# Two Helices Against a HEAT Repeat Surface

What do you do with a tryptophan lying open on a protein's surface? That is the most distinctive feature of the site here, on a HEAT repeat domain-containing protein from Prolixibacteraceae. Its flat, greasy ring is ringed by other aromatics, and a good number of acidic residues lie close by. Everything below, structures and binding effects alike, comes from computational prediction; nothing was measured at the bench.

The target's sequence: MQSNKPDKNIKAKLFSADTATVVSALNSLKEEGNVSYLPILFDLLNSNPETEIEKEIIYILSNLKIKEAAPVMVEALQAPGYDSIRKKLTTACWQNGLDYKEFFPVFVDLVIQEDWETGFEAFTVIENMETFPGREVLDPVVDEIHKALKDAGEQKRYFLHEILVLIR

The binder is a small helical protein of 83 residues, which starts as: DDYEEELRRLRRRFRRIFRERIEVRRELRRYIERRRRRRGRDPDDFNIDDIIERLKRELEELLEELRELDEQIKELERKIYGD

Computed backbone of the complex, before any changes:
Amino acid sequence: MQSNKPDKNIKAKLFSADTATVVSALNSLKEEGNVSYLPILFDLLNSNPETEIEKEIIYILSNLKIKEAAPVMVEALQAPGYDSIRKKLTTACWQNGLDYKEFFPVFVDLVIQEDWETGFEAFTVIENMETFPGREVLDPVVDEIHKALKDAGEQKRYFLHEILVLIR
Amino acid sequence: DDYEEELRRLRRRFRRIFRERIEVRRELRRYIERRRRRRGRDPDDFNIDDIIERLKRELEELLEELRELDEQIKELERKIYGD
């Protein structure tokens, strides 16, 4: 029954200038498990919205349960236009508890390349993983970690050593 | 020198707060999972939401402390290394 395309009425409400209208539309989305709204939520979050709107979007992203949302979240983490929300998106990843195992290298790259706060959130996604990918994926990542450790600041060095412990 | 001693002290505090934040996140994950598995209206379930919100506030407070420590560490590094 779910459409793969966003409802035009909900989409229009999400971009309303009236905060109450936006919040009402967001509340409607909380009862739907439709991943097609995620790119719209990312754009809205990236627009530096009112605090109430921001909190509702983060709540939705932090409570995603449909496994198909995981690749959509990761695609957004890699999007050049979403730098300002990358930390918030990464936090939502470990809070929603979806399976990110196949994206392990992406989260290690976040630890290495982003600021330490975003790196901390990415480390938390990695720490929450129940299992890790096979050595054909892990071994190149271990090499990247060792390279990064040569120049890492104190905070990142701490995260990177902990990742090495986790995947021994 | 006094600056180097202070830098070592700030770095030790950062590591301690960092570990504390990890432990609080692990506790928060357990309560989030407990809430997800809830099947009915258990009287204890009302406390779960409050506990989760308290832990989220604690995480934010610890993060603010880490931000302040990071700024102090960077400032002291500039004084010691001339950057």
């Amino acid at each position: 029954m779910q459409s793969n395309k966003p409802d035009k009425n909900i989409k229009a409400k999400l971009f309303s200038a009236d905060t109450a209208t936006v919040v009402s539309a967001l509340n409607s989305l909380k009862e739907e498990g439709n991943v097609s709204y995620l790119p719209i939520l990312f754009d809205l979050l990236n627009s530096n919205p009112e605090t109430e709107i921001e909190k509702e979007i983060i709540y939705i992203l932090s409570n995603l349960k449909i496994k198909e949302a995981a690749p959509v979240m990761v695609e957004a983490l890699q999007a050049p236009g979403y730098d300002s929300i990358r930390k918030k998106l990464t936090t939502a990843c470990w809070q929603n508890g979806l399976d990110y195992k196949e994206f392990f290298p992406v989260f290690v790259d976040l630890v290495i390349q982003e600021d330490w706060e975003t790196g901390f959130e990415a480390f938390t996604v990695i720490e929450n993983m129940e299992t890790f990918p096979g050595r054909e994926v892990l071994d190149p990542v271990v090499d990247e970690i060792h390279k990064a450790l040569k120049d890492a600041g104190e905070q990142k060095r701490y995260f990177l050593h902990e990742i090495l412990v986790l995947i021994r | 020198d006094d600056y180097e001693e202070e830098l070592r002290r700030l770095r030790r505090r950062f590591r301690r707060i960092f570990r504390e934040r990890i432990e609080v996140r692990r506790e928060l994950r357990r309560y989030i999972e407990r809430r997800r598995r809830r099947r009915g209206r258990d009287p204890d379930d009302f406390n779960i939401d409050d506990i989760i919100e308290r832990l989220k506030r604690e995480l934010e407070e610890l993060l603010e402390e880490l931000r302040e420590l990071d700024e102090q560490i960077k400032e002291l590094e500039r004084k010691i290394y001339g950057d």

The tryptophan is W116 of the target. The binder lays two helices over the site: helix 1 runs past target residues E154, Y158, F120 and W94, while helix 2 covers W116 and E117. Each mutant is compared with the parent, the best design so far, and its swaps carry forward only if it is predicted to do better.

## W116 and the acidic patch

How does a mutant with R26N and L66Y compare with the parent? It probably underperforms it. In the parent, R26 on helix 1 pairs its charge with the target's E127, and L66 on helix 2 rests against W116 and F120. Neither new side chain can be placed reliably. Asparagine has no charge to offer E127, and tyrosine is bulkier than leucine, so either swap could be at fault. The parent stays.

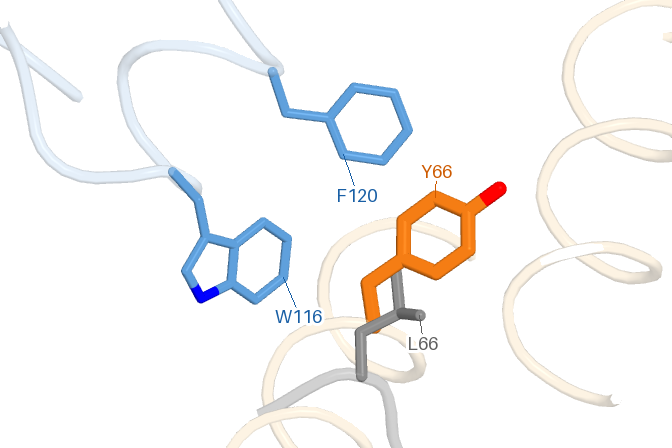
Binder swap L66Y beside target residues W116 and F120, with the old side chain in gray, the new one in orange and the target in blue. Each close-up shows one of several predicted models, with close polar atoms joined by dashes; the discussion ignores those that don't recur across predictions.

Do R25K and D70Y together push predicted affinity up or down? Down, it seems. R25 lies against the target's W94 and T124, hydrogen-bonds to T124 and pairs with E121. D70, on helix 2, hydrogen-bonds to W116 and Q155. The mutant's own contacts can't be read with confidence. Lysine at least keeps the positive charge, whereas tyrosine replaces a small, charged residue with a large, neutral one; that may matter, but the pair isn't separated. The parent is unchanged.

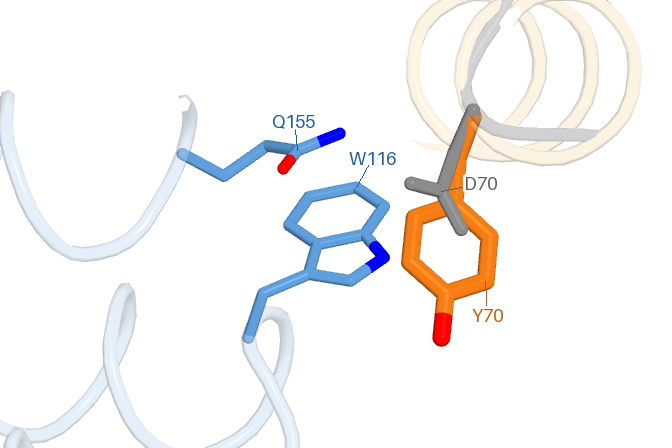
Binder swap D70Y near target residues W116 and Q155, laid onto the earlier design's pose.

Should we expect I22K with R25H to boost binding? No, the prediction is for no real change. I22 starts out packed on the target's F120 and F123; K22 gives that up for a salt bridge with E162. H25 still touches W94 and T124 but loses the charge pair with E121 and the hydrogen bond to T124. Elsewhere, the binder's R67 gains contact with W116 while R26 loses its bridge to E127. Gains and losses seem roughly to cancel, and neither swap is kept.

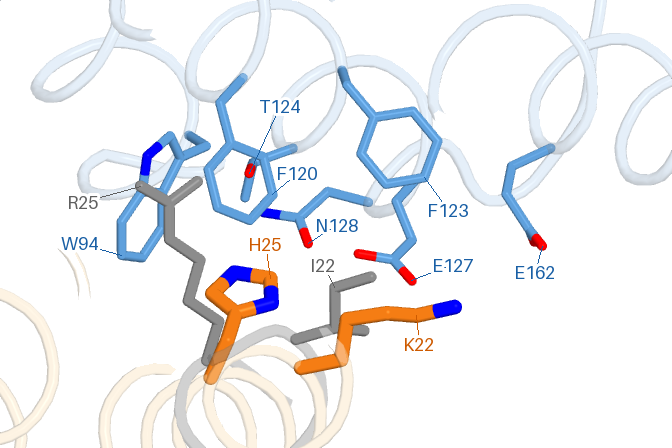
Binder swaps I22K and R25H among target residues that include W94, F120, F123, T124 and E162.

Does the combination of R67K and D70Y strengthen the hold on the target? No, binding is predicted to get weaker. R67 pairs with the target's E117 and lies against it, with the like-charged K87 nearby. D70 is the residue that hydrogen-bonds to W116 and Q155. No dependable new contacts emerge. Since lysine preserves the charge at 67, losing D70 is the more natural suspect, though this mutant can't prove it. The parent holds its place.

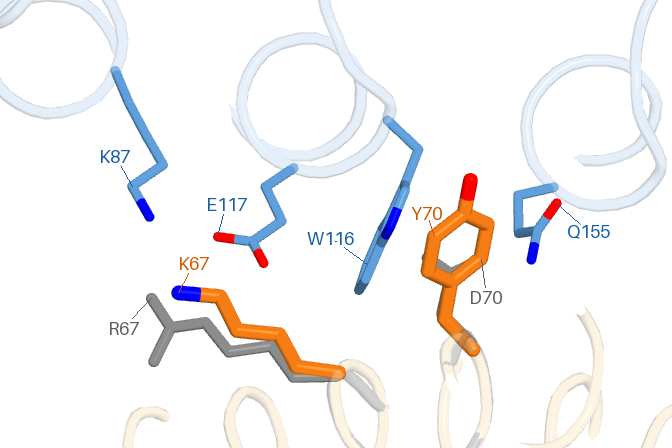
Binder swaps R67K and D70Y near target residues W116, E117, K87 and Q155, laid onto the earlier design's pose.

## Helix 2 over W116 and E117

What happens to the parent when it takes R36W and R67Y? It probably loses ground. R36 sits at the far end of helix 1, close to the target's K65, so removing its positive charge might have looked harmless. R67 is different: it has a salt bridge with E117, which a neutral tyrosine cannot make. That is a plausible cause, but the mutant's interface is not confidently modelled and the two swaps arrive together. Neither is adopted.

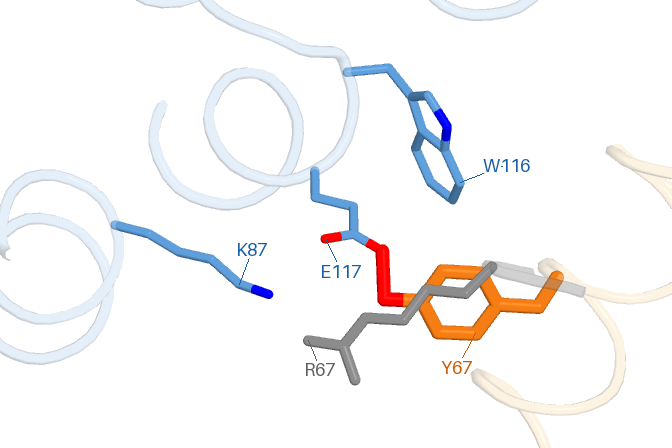
Binder swap R67Y near target residues W116, E117 and K87.

And L28K with L66W: up or down? Down, and by a large predicted margin. L28 on helix 1 packs against the target's W94, and L66 on helix 2 against W116 and F120. The modelled mutant shows no trustworthy replacement for either contact. Lysine puts a charge where a greasy side chain met an aromatic ring, and tryptophan is far larger than leucine. Both are reasonable suspects, and the parent remains as it was.

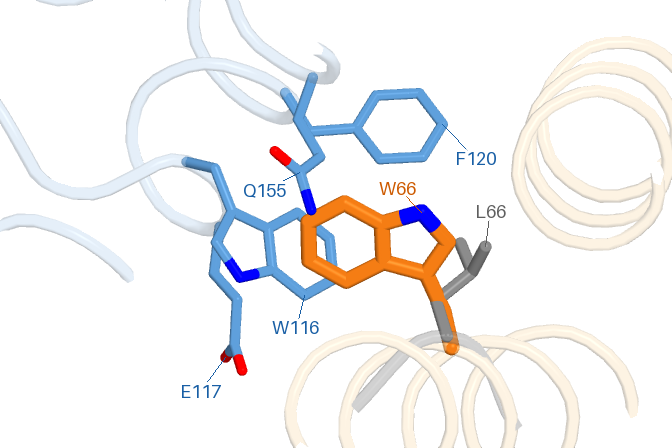
Binder swap L66W near target residues W116, E117, F120 and Q155, laid onto the earlier design's pose.

Would I32L and L66F give a boost? No, a decline is expected. I32 makes only slight contact with the target's Q95, and leucine is much like isoleucine in size and greasiness. L66, by contrast, lies directly on W116 and F120. Suspicion therefore falls on the bulkier phenylalanine, although the prediction doesn't isolate it or settle where it goes. The parent stands.

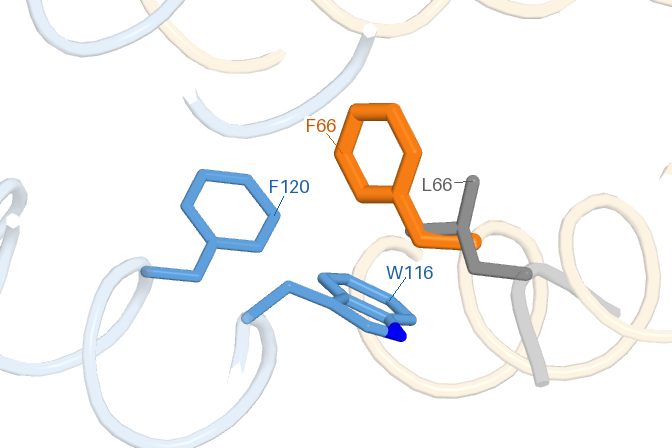
Binder swap L66F beside target residues W116 and F120.

Does the binder hold on more tightly with R15H and R67Y? No, its grip is predicted to weaken. R15 on helix 1 pairs with the target's E154 and packs on Y158; R67 on helix 2 pairs with E117. Histidine is a less dependable positive charge than arginine, and tyrosine is no positive charge at all, so both acidic partners may be left poorly answered. The new side chains have no reliable placement, and neither swap goes forward.

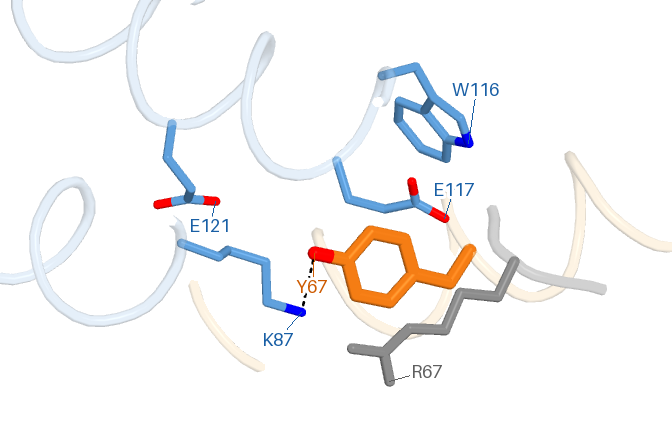
Binder swap R67Y near target residues W116, E117, K87 and E121.

## Helix 1, from E154 to the polar edge

How does a mutant with F14L and I22R measure up against the parent? It probably outperforms it, and by a wide margin. F14 had packed on the target's W116 and Q155; L14 touches E154 instead. R22 does more: it keeps the contacts with F120 and F123, reaches Y158 with both packing and a hydrogen bond, and forms salt bridges with E127 and E162. Elsewhere in the binder, R11 now pairs with E154, R25 hydrogen-bonds to the backbone of F120, and R29 to that of W94. A long, charged side chain seems to suit a spot where aromatics and acids meet, though F14L shares the credit. Both swaps carry forward into a new parent.

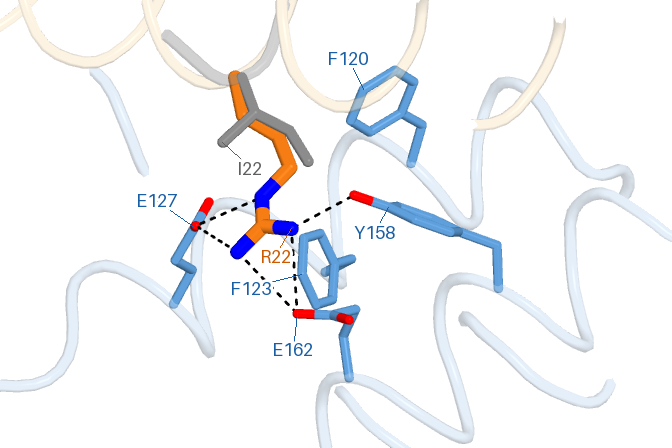
Binder swap I22R among target residues F120, F123, E127, Y158 and E162.

In that new parent, which way do R15F and I32R move affinity? Down, with a large predicted drop. R15 now packs on the target's Y158 without its earlier salt bridge, and I32 rests on Q95. Neither contact looks costly to replace, and the mutant's pose is too uncertain to show what goes wrong. The contacts simply don't explain this one. The parent is kept.

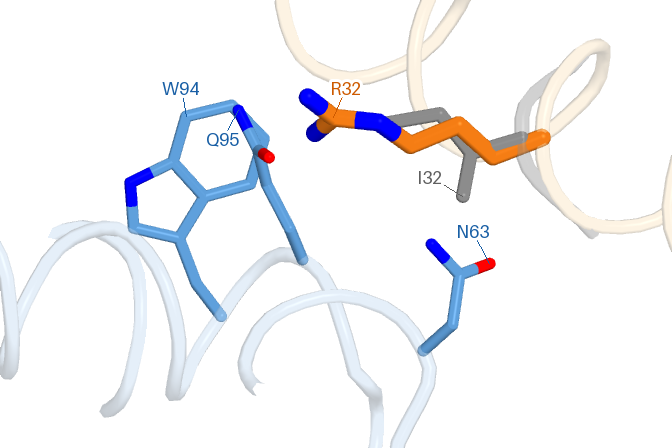
Binder swap I32R near target residues N63, W94 and Q95, laid onto the earlier design's pose.

Should R11W alongside R15F improve binding? Yes, a large boost is predicted. R11 had packed on the target's E154 and paired with it. W11 gives up the charge pair but lies against both E154 and Q155, while F15 covers E154 and Y158. The price is L14's contact with E154 and R25's hydrogen bond to the F120 backbone. Broad aromatic contact near Y158 may outweigh those losses, but the two swaps can't be ranked against each other. Both join the parent.

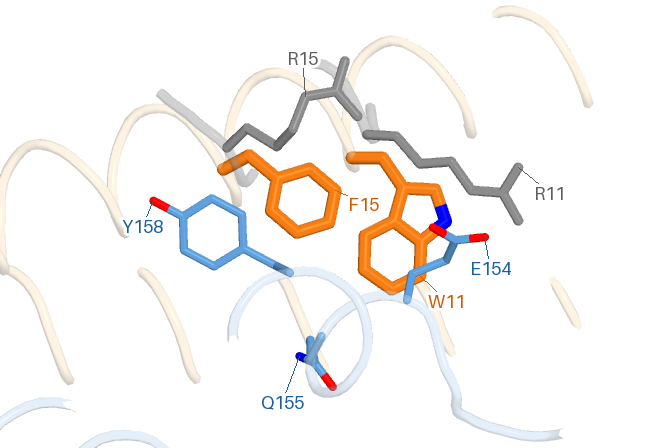
Binder swaps R11W and R15F near target residues E154, Q155 and Y158.

Does adding I32R and L59D strengthen the hold? Yes, binding is predicted to improve. I32 had only packed on the target's Q95. R32 keeps that contact and adds hydrogen bonds to N63 and to the backbones of S62 and Q95, despite lying close to the like-charged K65. Position 59 has no steady contact with the target before or after. Elsewhere, R21 pairs with E121 and R29 hydrogen-bonds to the backbone of N128, while E33 comes near the like-charged E130. A polar side chain plausibly suits this polar edge, although L59D might still contribute indirectly. Both swaps are carried forward.

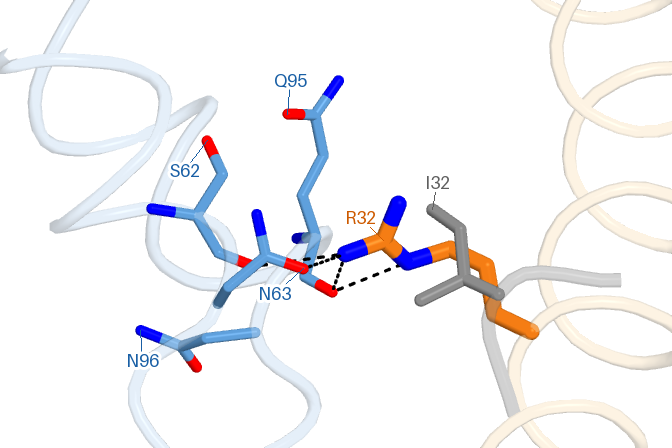
Binder swap I32R near target residues S62, N63, Q95 and N96.

## Around F120, T124 and Q155

Next, how do R25Y and D70N fare against this parent? The mutant probably falls far short of it. R25 packs on the target's W94, F120 and T124, pairs with E121 and hydrogen-bonds to T124; D70 keeps its hydrogen bonds to W116 and Q155. Each swap removes a charge, which may be the common fault, but the mutant's contacts are not resolved. The parent remains.

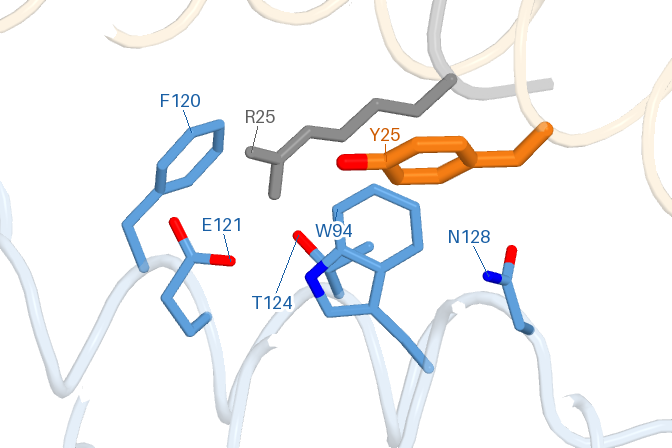
Binder swap R25Y near target residues W94, F120, E121, T124 and N128.

Does F18V with E53R push affinity up or down? Neither, as far as the prediction can tell. F18 spreads over the target's W116, F120, Q155, Y158 and F159, and the smaller V18 keeps F120, Y158 and F159. Position 53 makes no steady contact either way. L14 and F15 pick up Q155 and L66 regains F120, while R22 stops packing on Y158. These neighbours perhaps make up for the smaller side chain. Neither swap is adopted.

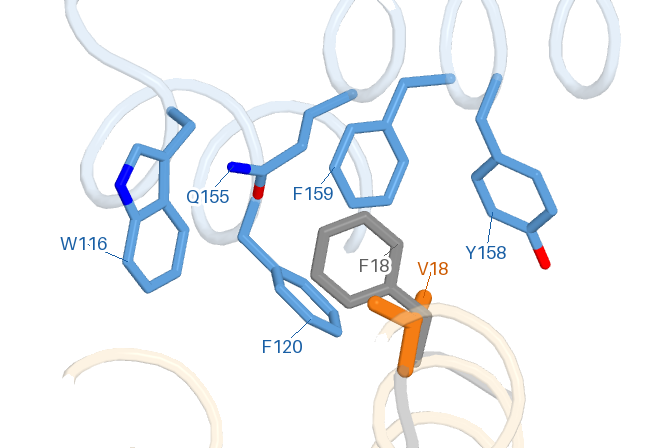
Binder swap F18V near target residues W116, F120, Q155, Y158 and F159.

Can F18V do better when it comes with R25H? No, a steep decline is predicted. The parent's F18 and R25 both lean on F120, and R25 also answers E121 and T124. Losing packing and charge pairing together may be too much, but with no clear pose for the mutant this is only a guess. The parent survives unchanged.

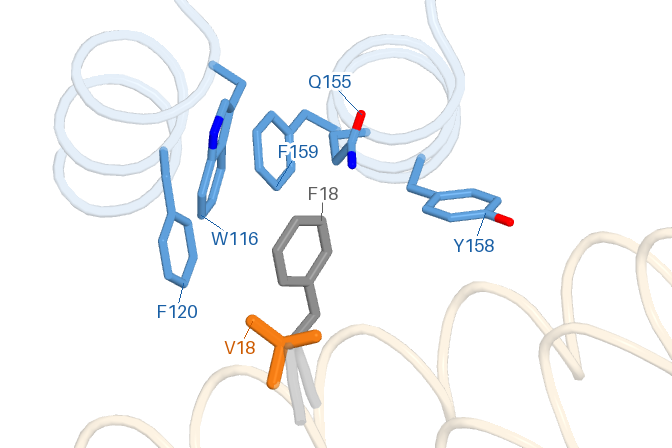
Binder swap F18V, here made together with R25H, near target residues W116, F120, Q155, Y158 and F159.

So the overall best is the parent that gained I32R and L59D. It also carries F14L, I22R, R11W and R15F, and is predicted to bind far better than the starting design.

The final sequence: DDYEEELRRLWRRLFRIFRERREVRRELRRYRERRRRRRGRDPDDFNIDDIIERLKREDEELLEELRELDEQIKELERKIYGD

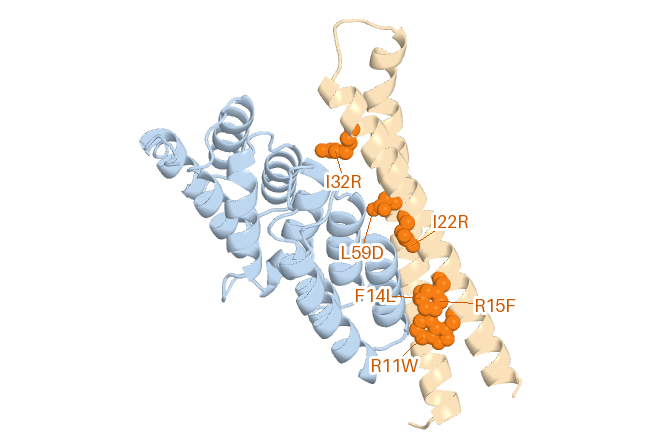
The whole final complex, with the target in pale blue, the binder in pale orange and the side chains that differ from the start as orange spheres.

## What this target wants from a binder

What do the predictions favor? On helix 2, they favor leucine at 66 against W116: tyrosine, tryptophan and phenylalanine all accompany declines, though always with a partner swap. They favor aspartate at 70, since neither tyrosine nor asparagine appears in a mutant that holds up, and arginine at 67 facing E117, with the same caution about partners.

On helix 1, arginine at 22 looks best where F120, F123 and Y158 meet E127 and E162; lysine there, tried alongside R25H, brought no gain. Arginine at 25 is worth keeping for W94, E121 and T124: lysine and tyrosine accompany losses, and histidine is neutral in one setting and badly placed in another. Aromatics at 11 and 15 suit the stretch around E154, Q155 and Y158, and arginine at 32 suits the polar edge at S62, N63 and Q95. At 18, a greasy side chain is kept throughout, and its size may be negotiable.

What should a designer avoid? Chiefly, oversized rings on helix 2 over W116, and neutral swaps where an arginine answers an acid, unless new contacts repay the loss, as they seem to at 11 and 15. And remember that R15F and I32R fail together in one parent, yet each belongs to a later gain: a swap is best judged in the company it keeps.